# Mutating a nanobody against the helical face of TsaE

An aspartate stands among leucines and tyrosines on a helical face of TsaE, a tRNA threonylcarbamoyladenosine biosynthesis protein from a Bacteroidota bacterium. This face and the neighbouring strand formed the site for a 115-residue nanobody. All structures and binding effects described here were computed, and none was measured.

Target sequence: MVFKVVDLEQSFPLMMDYLLSQDQQKNIYLLKGDLGSGKTTFVKEFVQYLGGEGVHVDSPTFSIVNTYDFTGKIIHHFDLYRLESLEEIEDIGFMEYIDSGNTCFIEWPEKIAEFLPIERVVHIGITVSLNECREYSFS

Starting nanobody: QVQLVESGGGLVQAGGSLRLSCAASGFTSLPKGMYWYRQAPGKEREWVAAISLSGTVTEYADSVKGRFTISRDNAKNTVYLQMNSLKPEDTAVYYCYVRKGTNYWGQGTQVTVSA

Computed backbone of the complex, before any changes:
């Protein structure tokens, strides 16, 4: 599924409803895209859509993981860019977050993607075109 | 009480047309998006088309693009799917979907396209 977005205010609810219409098991979101493509912004908009308007969503580049707890929901937001190995990823307790069953967003997921439970995973690709429009792919 | 009621399904020959409707009632405000999904026998439910609140953004599955047109009438809180150039592979139960706090699904309307 691909969304070509010119008007984010109109398109974003459609993308959120698409994601939230899927099997509820599908709650590990792998965010792929270049630096500045909008990965963290996507997480912010998702949190706001679920009723987290007061929640501060920032890039977890240095914290490695941020957890958002709001309206009875828990979301774990990872940025794995700075981790170089599976061992480093496991050292932060990554699998405990996965095994919690809570929703996870994972930026830079390439090193761990093949080890995740496939039935829970949605791949989210974000690309920026020359016209500064964004394309969002969901698989 | 929230209800989604689909109508307009039926039997049609390949190359024919149908127009589906979904009347939404019981919502306190207009849904931001309205959607059509379909499920063929033995297959997973698949997304078909979406329309934004203003109607300015429409999206289609690649398999129906150029043949199907989604529209909405916000005064009636109703979404439509105009299906042209129907193919046997379009045979499915078609569902209306809306999300407002939670997911709402219609009961579905059968579309059967004979060769």
């Amino acid at each position: 599924m691909v969304f070509k977005v010119v008007d984010l205010e109109q398109s974003f609810p459609l993308m959120m409803d698409y994601l939230l219409s899927q099997d509820q098991q599908k709650n590990i979101y792998l965010l792929k895209g270049d630096l500045g493509s909008g990965k963290t912004t996507f997480v912010k908009e998702f949190v706001q859509y679920l009723g987290g308007e007061g929640v501060h969503v920032d890039s977890p580049t240095f914290s490695i993981v941020n957890t958002y707890d709001f309206t009875g929901k828990i979301i774990h937001h990872f940025d794995l860019y700075r981790l170089e190995s599976l061992e480093e990823i496991e050292d932060i307790g990554f699998m405990e977050y996965i095994d919690s069953g809570n929703t996870c967003f994972i930026e830079w997921p390439e090193k761990i993607a093949e080890f995740l439970p496939i039935e829970r995973v949605v791949h989210i690709g974000i690309t920026v075109s020359l016209n500064e429009c964004r394309e969002y792919s969901f698989s | 009480q929230v209800q989604l009621v689909e109508s307009g399904g039926g039997l049609v020959q390949a190359g024919g047309s149908l127009r589906l409707s979904c009347a939404a009632s019981g919502f306190t405000s207009l849904p931001k998006g309205m959607y059509w999904y379909r499920q063929a026998p033995g297959k997973e439910r698949e997304w078909v088309a979406a329309i934004s609140l203003s109607g300015t953004v429409t999206e289609y599955a690649d398999s129906v693009k150029g043949r199907f047109t989604i529209s909405r009438d916000n005064a009636k809180n109703t979404v439509y799917l105009q299906m042209n150039s129907l193919k046997p592979e379009d045979t499915a139960v078609y569902y209306c979907y809306v999300r407002k706090g939670t997911n709402y699904w219609g009961q579905g309307t059968q579309v059967t396209v004979s060769a």

Residues are numbered sequentially along each chain, without an antibody numbering scheme. In the starting model, the nanobody's CDR1 met the target's Pro13, Leu14 and Asp17, the aspartate in question. CDR2 covered target Phe3, Gln10 and Leu14, while CDR3 lay against Asp17, Leu20 and Ser21. Nanobody framework residues Tyr37 and Trp47 also made contact. Each step mutated the baseline, meaning the best design up to that point.

## R99M and N103S

With R99M and N103S in CDR3, predicted affinity was much lower. Nanobody Arg99 had packed against target Asp17 and Leu20, and Asn103 had hydrogen-bonded to the Leu20 backbone. The variant had no reliable pose, so neither lost side chain could be singled out.

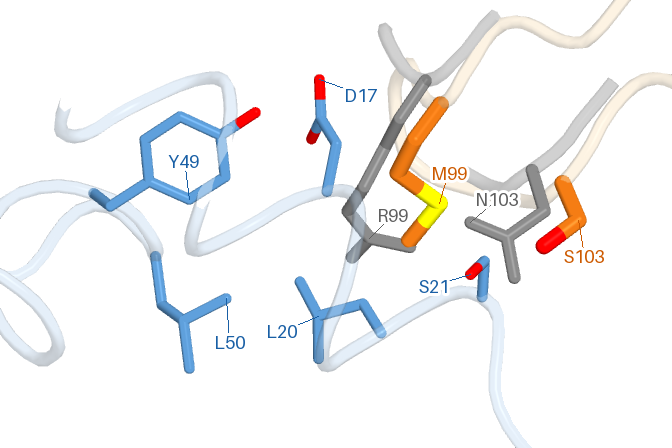
R99M and N103S near target Asp17, Leu20 and Tyr49, with old side chains gray, new ones orange and target residues blue. Each close-up shows one of several predicted models, with close polar atoms joined by dashes; the description keeps to bonds found in a majority of the models.

## Y35M and R99Y

Y35M in CDR1 and R99Y in CDR3 made the modelled interaction much stronger. Met35 gave up the tyrosine's hydrogen bond to target Asp17, but still packed against Leu14 and Asp17 and added Tyr18. Tyr99 kept target Leu20 and exchanged Asp17 for Tyr49. Better nonpolar packing probably outweighed the lost polar contacts, which included a backbone hydrogen bond between nanobody Ser54 and target Gln10. Both mutations entered the baseline.

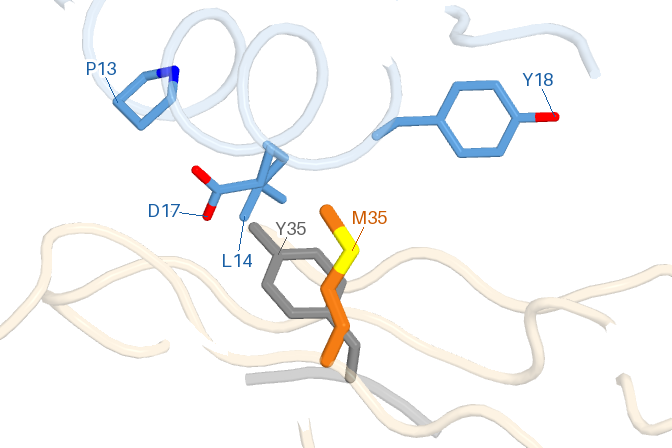
Y35M beside target Leu14, Asp17 and Tyr18.

## L53A and T56Y

The CDR2 pair L53A and T56Y lowered predicted affinity sharply. Both original residues had only grazed target Gln10, and neither replacement held a steady contact. The nanobody also adopted a different pose, which such small contact losses did not explain.

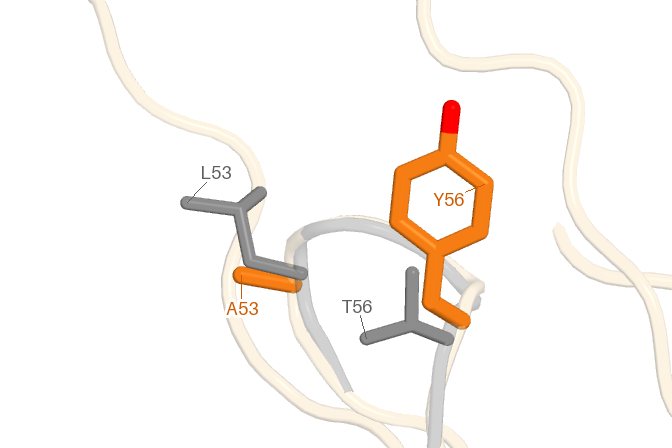
T56Y and L53A, with the old binder laid onto the new pose and no target residue close enough to draw.

## G33L and V57T

After G33L in CDR1 and V57T in CDR2, the modelled interaction was far weaker, and its geometry was uncertain. Nanobody Gly33 had sat just within reach of target Leu14 and Asp17, perhaps leaving no room for leucine. Val57 had packed against target Gln10 and Leu14, where threonine's hydroxyl may have been less welcome than a methyl group.

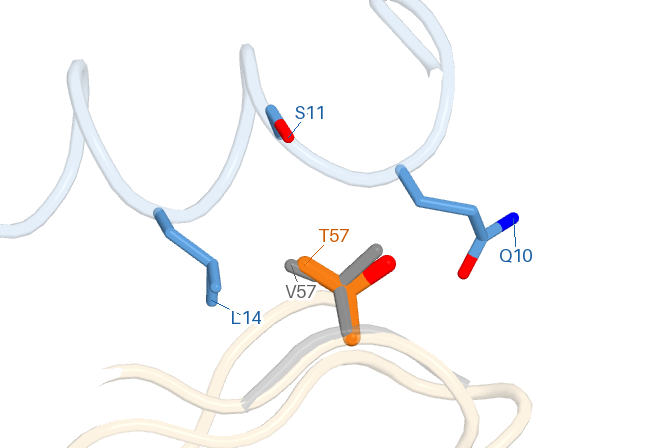
V57T laid onto the earlier pose, near target Gln10, Ser11 and Leu14.

## S52A and S54D

Predicted affinity rose with S52A and S54D, both in CDR2. Each serine had hydrogen-bonded to target Gln10. Ala52 instead packed against Gln10 and Leu14, although nanobody Val57 lost its own Leu14 contact. Asp54 packed on Gln10 and made a backbone hydrogen bond with it. Close packing here may have been worth more than the serine hydroxyls, and the pair was carried forward.

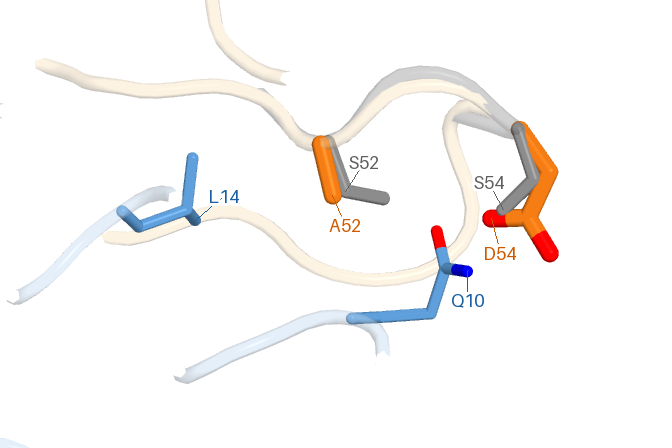
S52A and S54D beside target Gln10 and Leu14.

## A50F and D54S

Combining A50F with the reversion D54S in CDR2 greatly weakened the modelled interaction. No dependable pose emerged. Serine had been accommodated at position 54 before, so suspicion fell on Phe50: the alanine already touched target Leu14, and a ring might not fit in its place.

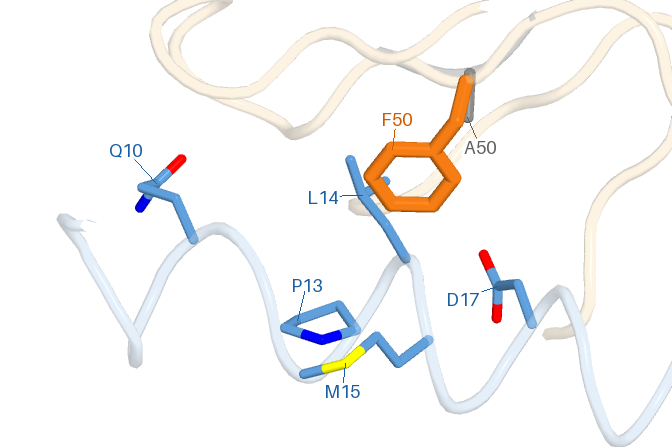
A50F laid onto the earlier pose, near target Pro13, Leu14 and Asp17.

## K32R and Y97N

K32R in CDR1 and Y97N in CDR3 gave a much lower predicted affinity. In the baseline, nanobody Lys32 rested on target Pro13, and Tyr97 on Asp17 and Ser21. The mutations kept a positive charge at one position and removed a ring at the other, but without a trustworthy pose the cause remained open.

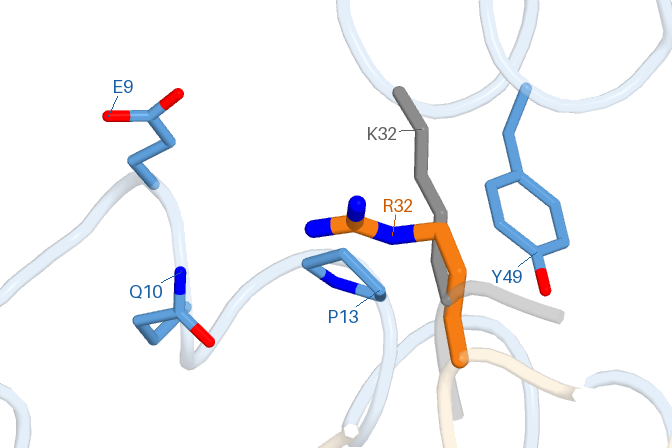
K32R near target Glu9, Gln10 and Pro13.

## D54N, E59H and Y99F

The modelled interaction grew stronger with D54N and E59H in CDR2 and Y99F in CDR3. Asn54 preserved the aspartate's contacts with target Gln10, without the charge. His59 still packed against target Phe3 and added a hydrogen bond to Ser11, while nanobody Trp47 also reached Phe3. Phe99 extended its contacts from target Leu20 and Tyr49 to Leu50, suggesting that this hydrophobic patch suited a ring without a hydroxyl. All three joined the baseline, their individual contributions unresolved.

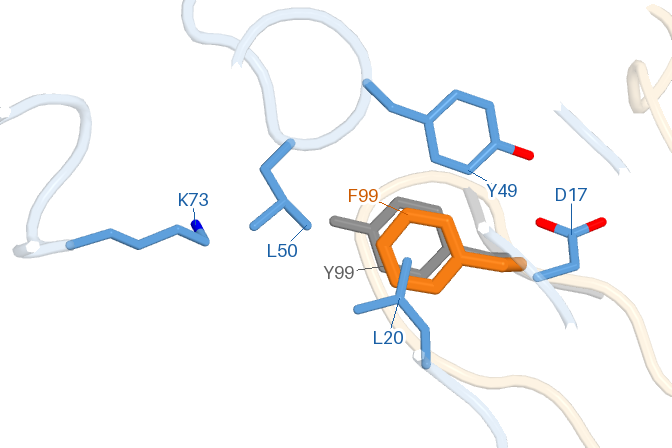
Y99F beside target Leu20, Tyr49 and Leu50.

## A50L and F99L

Leucines at two positions, A50L in CDR2 and F99L in CDR3, left predicted affinity far lower. The complex could not be modelled with confidence. Like phenylalanine before it, Leu50 of the nanobody may have crowded target Leu14, while Leu99 offered no flat ring to the target's Leu20, Tyr49 and Leu50.

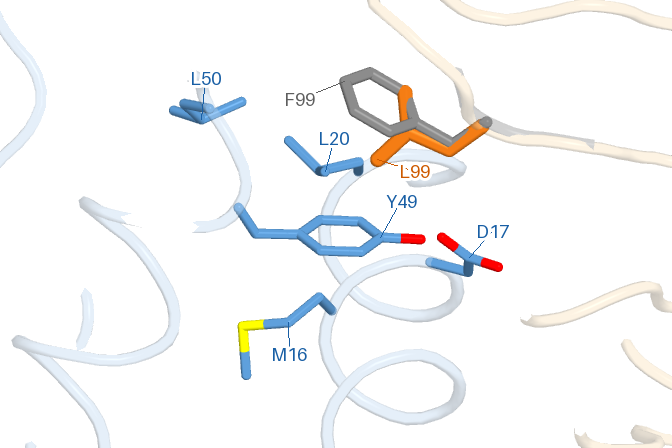
F99L laid onto the earlier pose, near target Leu20, Tyr49 and Leu50.

## M35Y, A52G and H59E

M35Y in CDR1, together with A52G and H59E in CDR2, made the modelled interaction much weaker. No reliable pose was found. The mutations removed the methionine against target Asp17 and Tyr18, the methyl group against Gln10 and Leu14, and the histidine bonded to Ser11. Having undone parts of three earlier gains at once, the step could not distinguish among them.

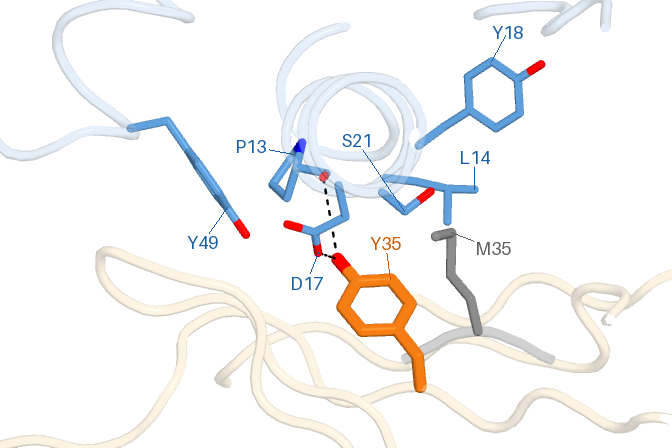
M35Y near target Leu14, Asp17 and Tyr18.

## K32I and V57Q

Predicted affinity fell steeply with K32I in CDR1 and V57Q in CDR2. Ile32 still packed on target Pro13. Gln57 kept valine's Gln10 contact, packed against target Asp7, and hydrogen-bonded to Ser11 and the backbone of Val6 and Asp7. Elsewhere, however, nanobody Trp47 lost target Phe3, and Phe99 lost target Leu50. New hydrogen bonds must repay the cost of displacing water, and these apparently did not compensate for the lost packing.

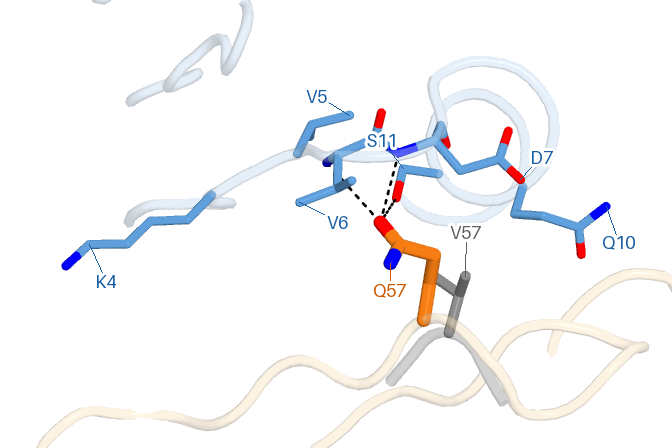
V57Q beside target Val6, Asp7, Gln10 and Ser11.

## K32M, F99W and N103Y

A far weaker modelled interaction followed K32M in CDR1 with F99W and N103Y in CDR3. Met32 stayed on target Pro13, and Trp99 added target Asp17 to phenylalanine's contacts. Tyr103, though, lost the hydrogen bond to the target's Leu20 backbone and only brushed Gln24. That loss was a plausible cause, although the larger ring at position 99 may also have fitted less well.

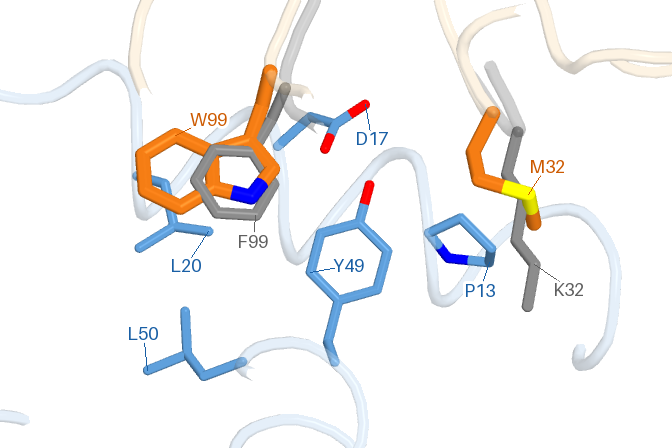
F99W and K32M near target Pro13, Asp17, Leu20, Tyr49 and Leu50.

## K32W and H59E

For K32W in CDR1 with H59E in CDR2, predicted affinity was much lower. The pose was unresolved. Tryptophan put a bulky ring where lysine had met target Pro13, and glutamate removed the histidine that bonded to target Ser11. Earlier baselines had docked with Glu59, so that reversion alone seemed an incomplete explanation.

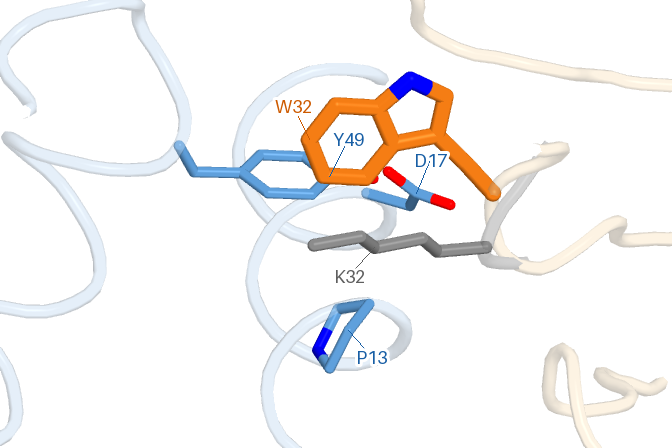
K32W laid onto the earlier pose, near target Pro13, Asp17 and Tyr49.

## K32F and F99N

K32F in CDR1 and F99N in CDR3 weakened the modelled interaction. Phe32 touched target Gln10 as well as Pro13, but Asn99 left the hydrophobic patch and contacted only Asp17. Nanobody Asn54 lost its backbone hydrogen bond with target Gln10, and nanobody Lys65 approached the like-charged target Lys4. New contacts from nanobody His59 to target Val5 and from Tyr97 to the target's Asp17 backbone may have softened these losses.

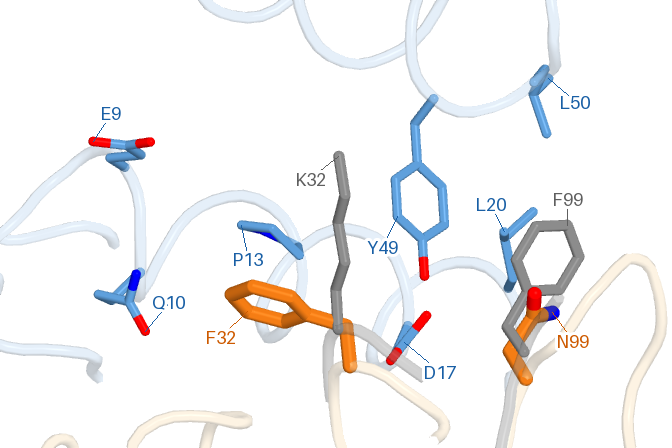
F99N and K32F near target Gln10, Pro13, Asp17 and Leu20.

## L53I and Y97V

Predicted affinity was essentially unchanged by L53I in CDR2 and Y97V in CDR3. Ile53 grazed target Gln10 as leucine had, while Val97 lost the tyrosine's packing against Asp17 and Ser21. Nanobody Trp105 also left target Ser21, but Asn103 now packed there, and Tyr37 gained a hydrogen bond to target Gln22. The neighbours seemed to compensate, so the ring at position 97 was not essential. The baseline was retained.

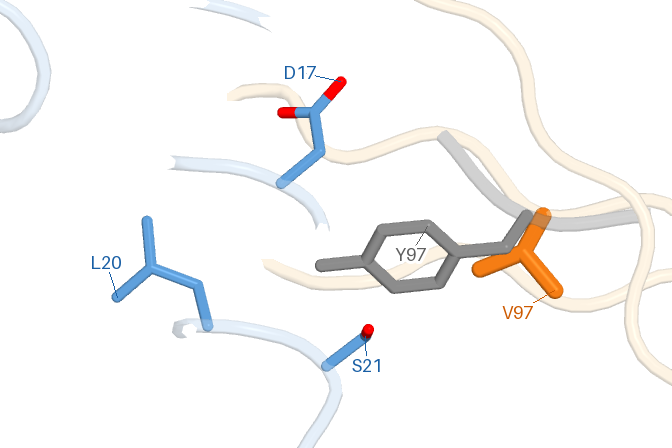
Y97V near target Asp17, Leu20 and Ser21.

## L53F and Y97H

L53F and Y97H, at the same two positions, made the modelled interaction far weaker. Phe53 had no steady target contact, and His97 kept only Ser21, while nanobody Phe99 picked up target Asp17. Nanobody Tyr37 stopped packing against Ser21, and Asn54 lost both its packing and its backbone hydrogen bond with target Gln10. Since Tyr97 had proved replaceable, disturbance of CDR2 by Phe53 was a reasonable, though unproven, explanation.

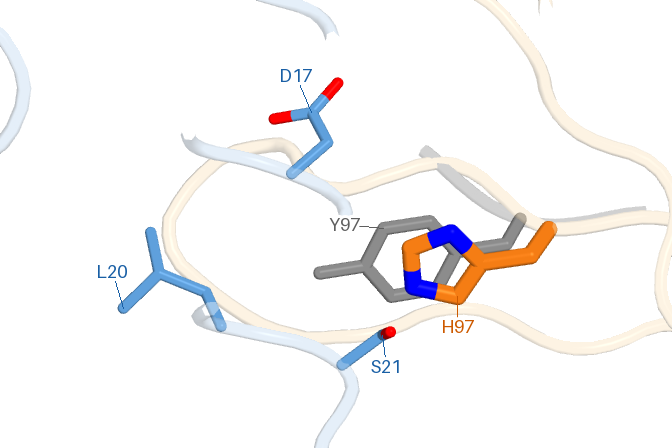
Y97H near target Asp17, Leu20 and Ser21.

## N54S, H59E and F99R

Restoring three starting residues through N54S and H59E in CDR2 and F99R in CDR3 lowered predicted affinity greatly. Ser54 kept the backbone hydrogen bond with target Gln10 but not the packing. Glu59 stayed on target Phe3, bonding to the Lys4 backbone instead of Ser11. Arg99 returned to target Asp17 and Leu20, abandoning Tyr49 and Leu50. Nanobody Tyr37 and Trp47 also lost packing, on target Ser21 and Phe3 respectively. A positive charge near Asp17 appeared to be a poor exchange for so much buried surface.

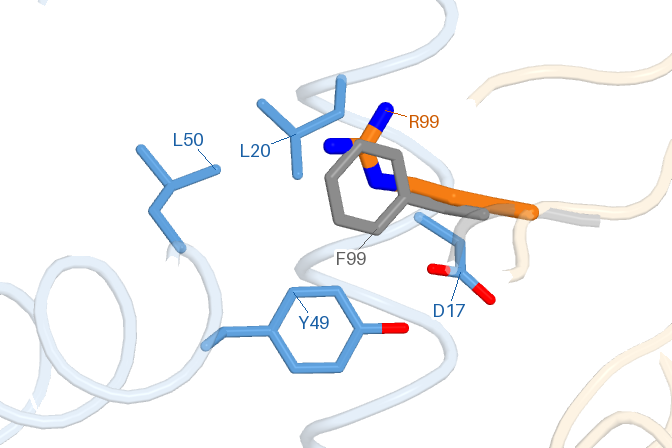
F99R near target Asp17, Leu20, Tyr49 and Leu50.

## The resulting design

The best design carried Y35M, S52A, S54N, E59H and R99F. Its predicted affinity was much higher than that of the starting nanobody, and its interface was modelled with confidence.

Final nanobody: QVQLVESGGGLVQAGGSLRLSCAASGFTSLPKGMMWYRQAPGKEREWVAAIALNGTVTHYADSVKGRFTISRDNAKNTVYLQMNSLKPEDTAVYYCYVFKGTNYWGQGTQVTVSA

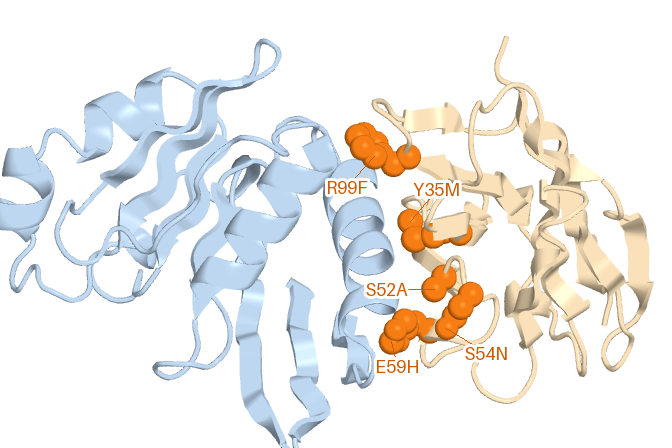
The whole final complex, with the target pale blue, the binder pale orange and side chains that differ from the start as orange spheres.

## What the target wants from a binder

The predictions favored covering the target's hydrophobic surface over pairing with the charge of Asp17. The best design placed phenylalanine at nanobody position 99 against target Leu20, Tyr49 and Leu50, and flexible methionine at position 35 against Asp17 and Tyr18. Small alanines at positions 50 and 52 lay against target Leu14, and framework Trp47 covered target Met1, Phe3 and Tyr18.

Around this packing, the models favored a few uncharged hydrogen-bonding residues: nanobody Asn54 at target Gln10, His59 at Ser11, Tyr37 at Ser21 and Asn103 at the Leu20 backbone. They also favored keeping nanobody Lys32 on target Pro13 and Val57 on Gln10. Position 97 tolerated valine alongside Ile53.

The predictions argued against bulk at nanobody positions 33 and 50, polar replacements at 57, a return to glutamate at 59, and non-aromatic or oversized residues at 99. Because mutations always came in groups, these preferences remained inferences. Extra contacts at a mutated position were no guarantee of higher predicted affinity, especially when packing or hydrogen bonds were lost elsewhere.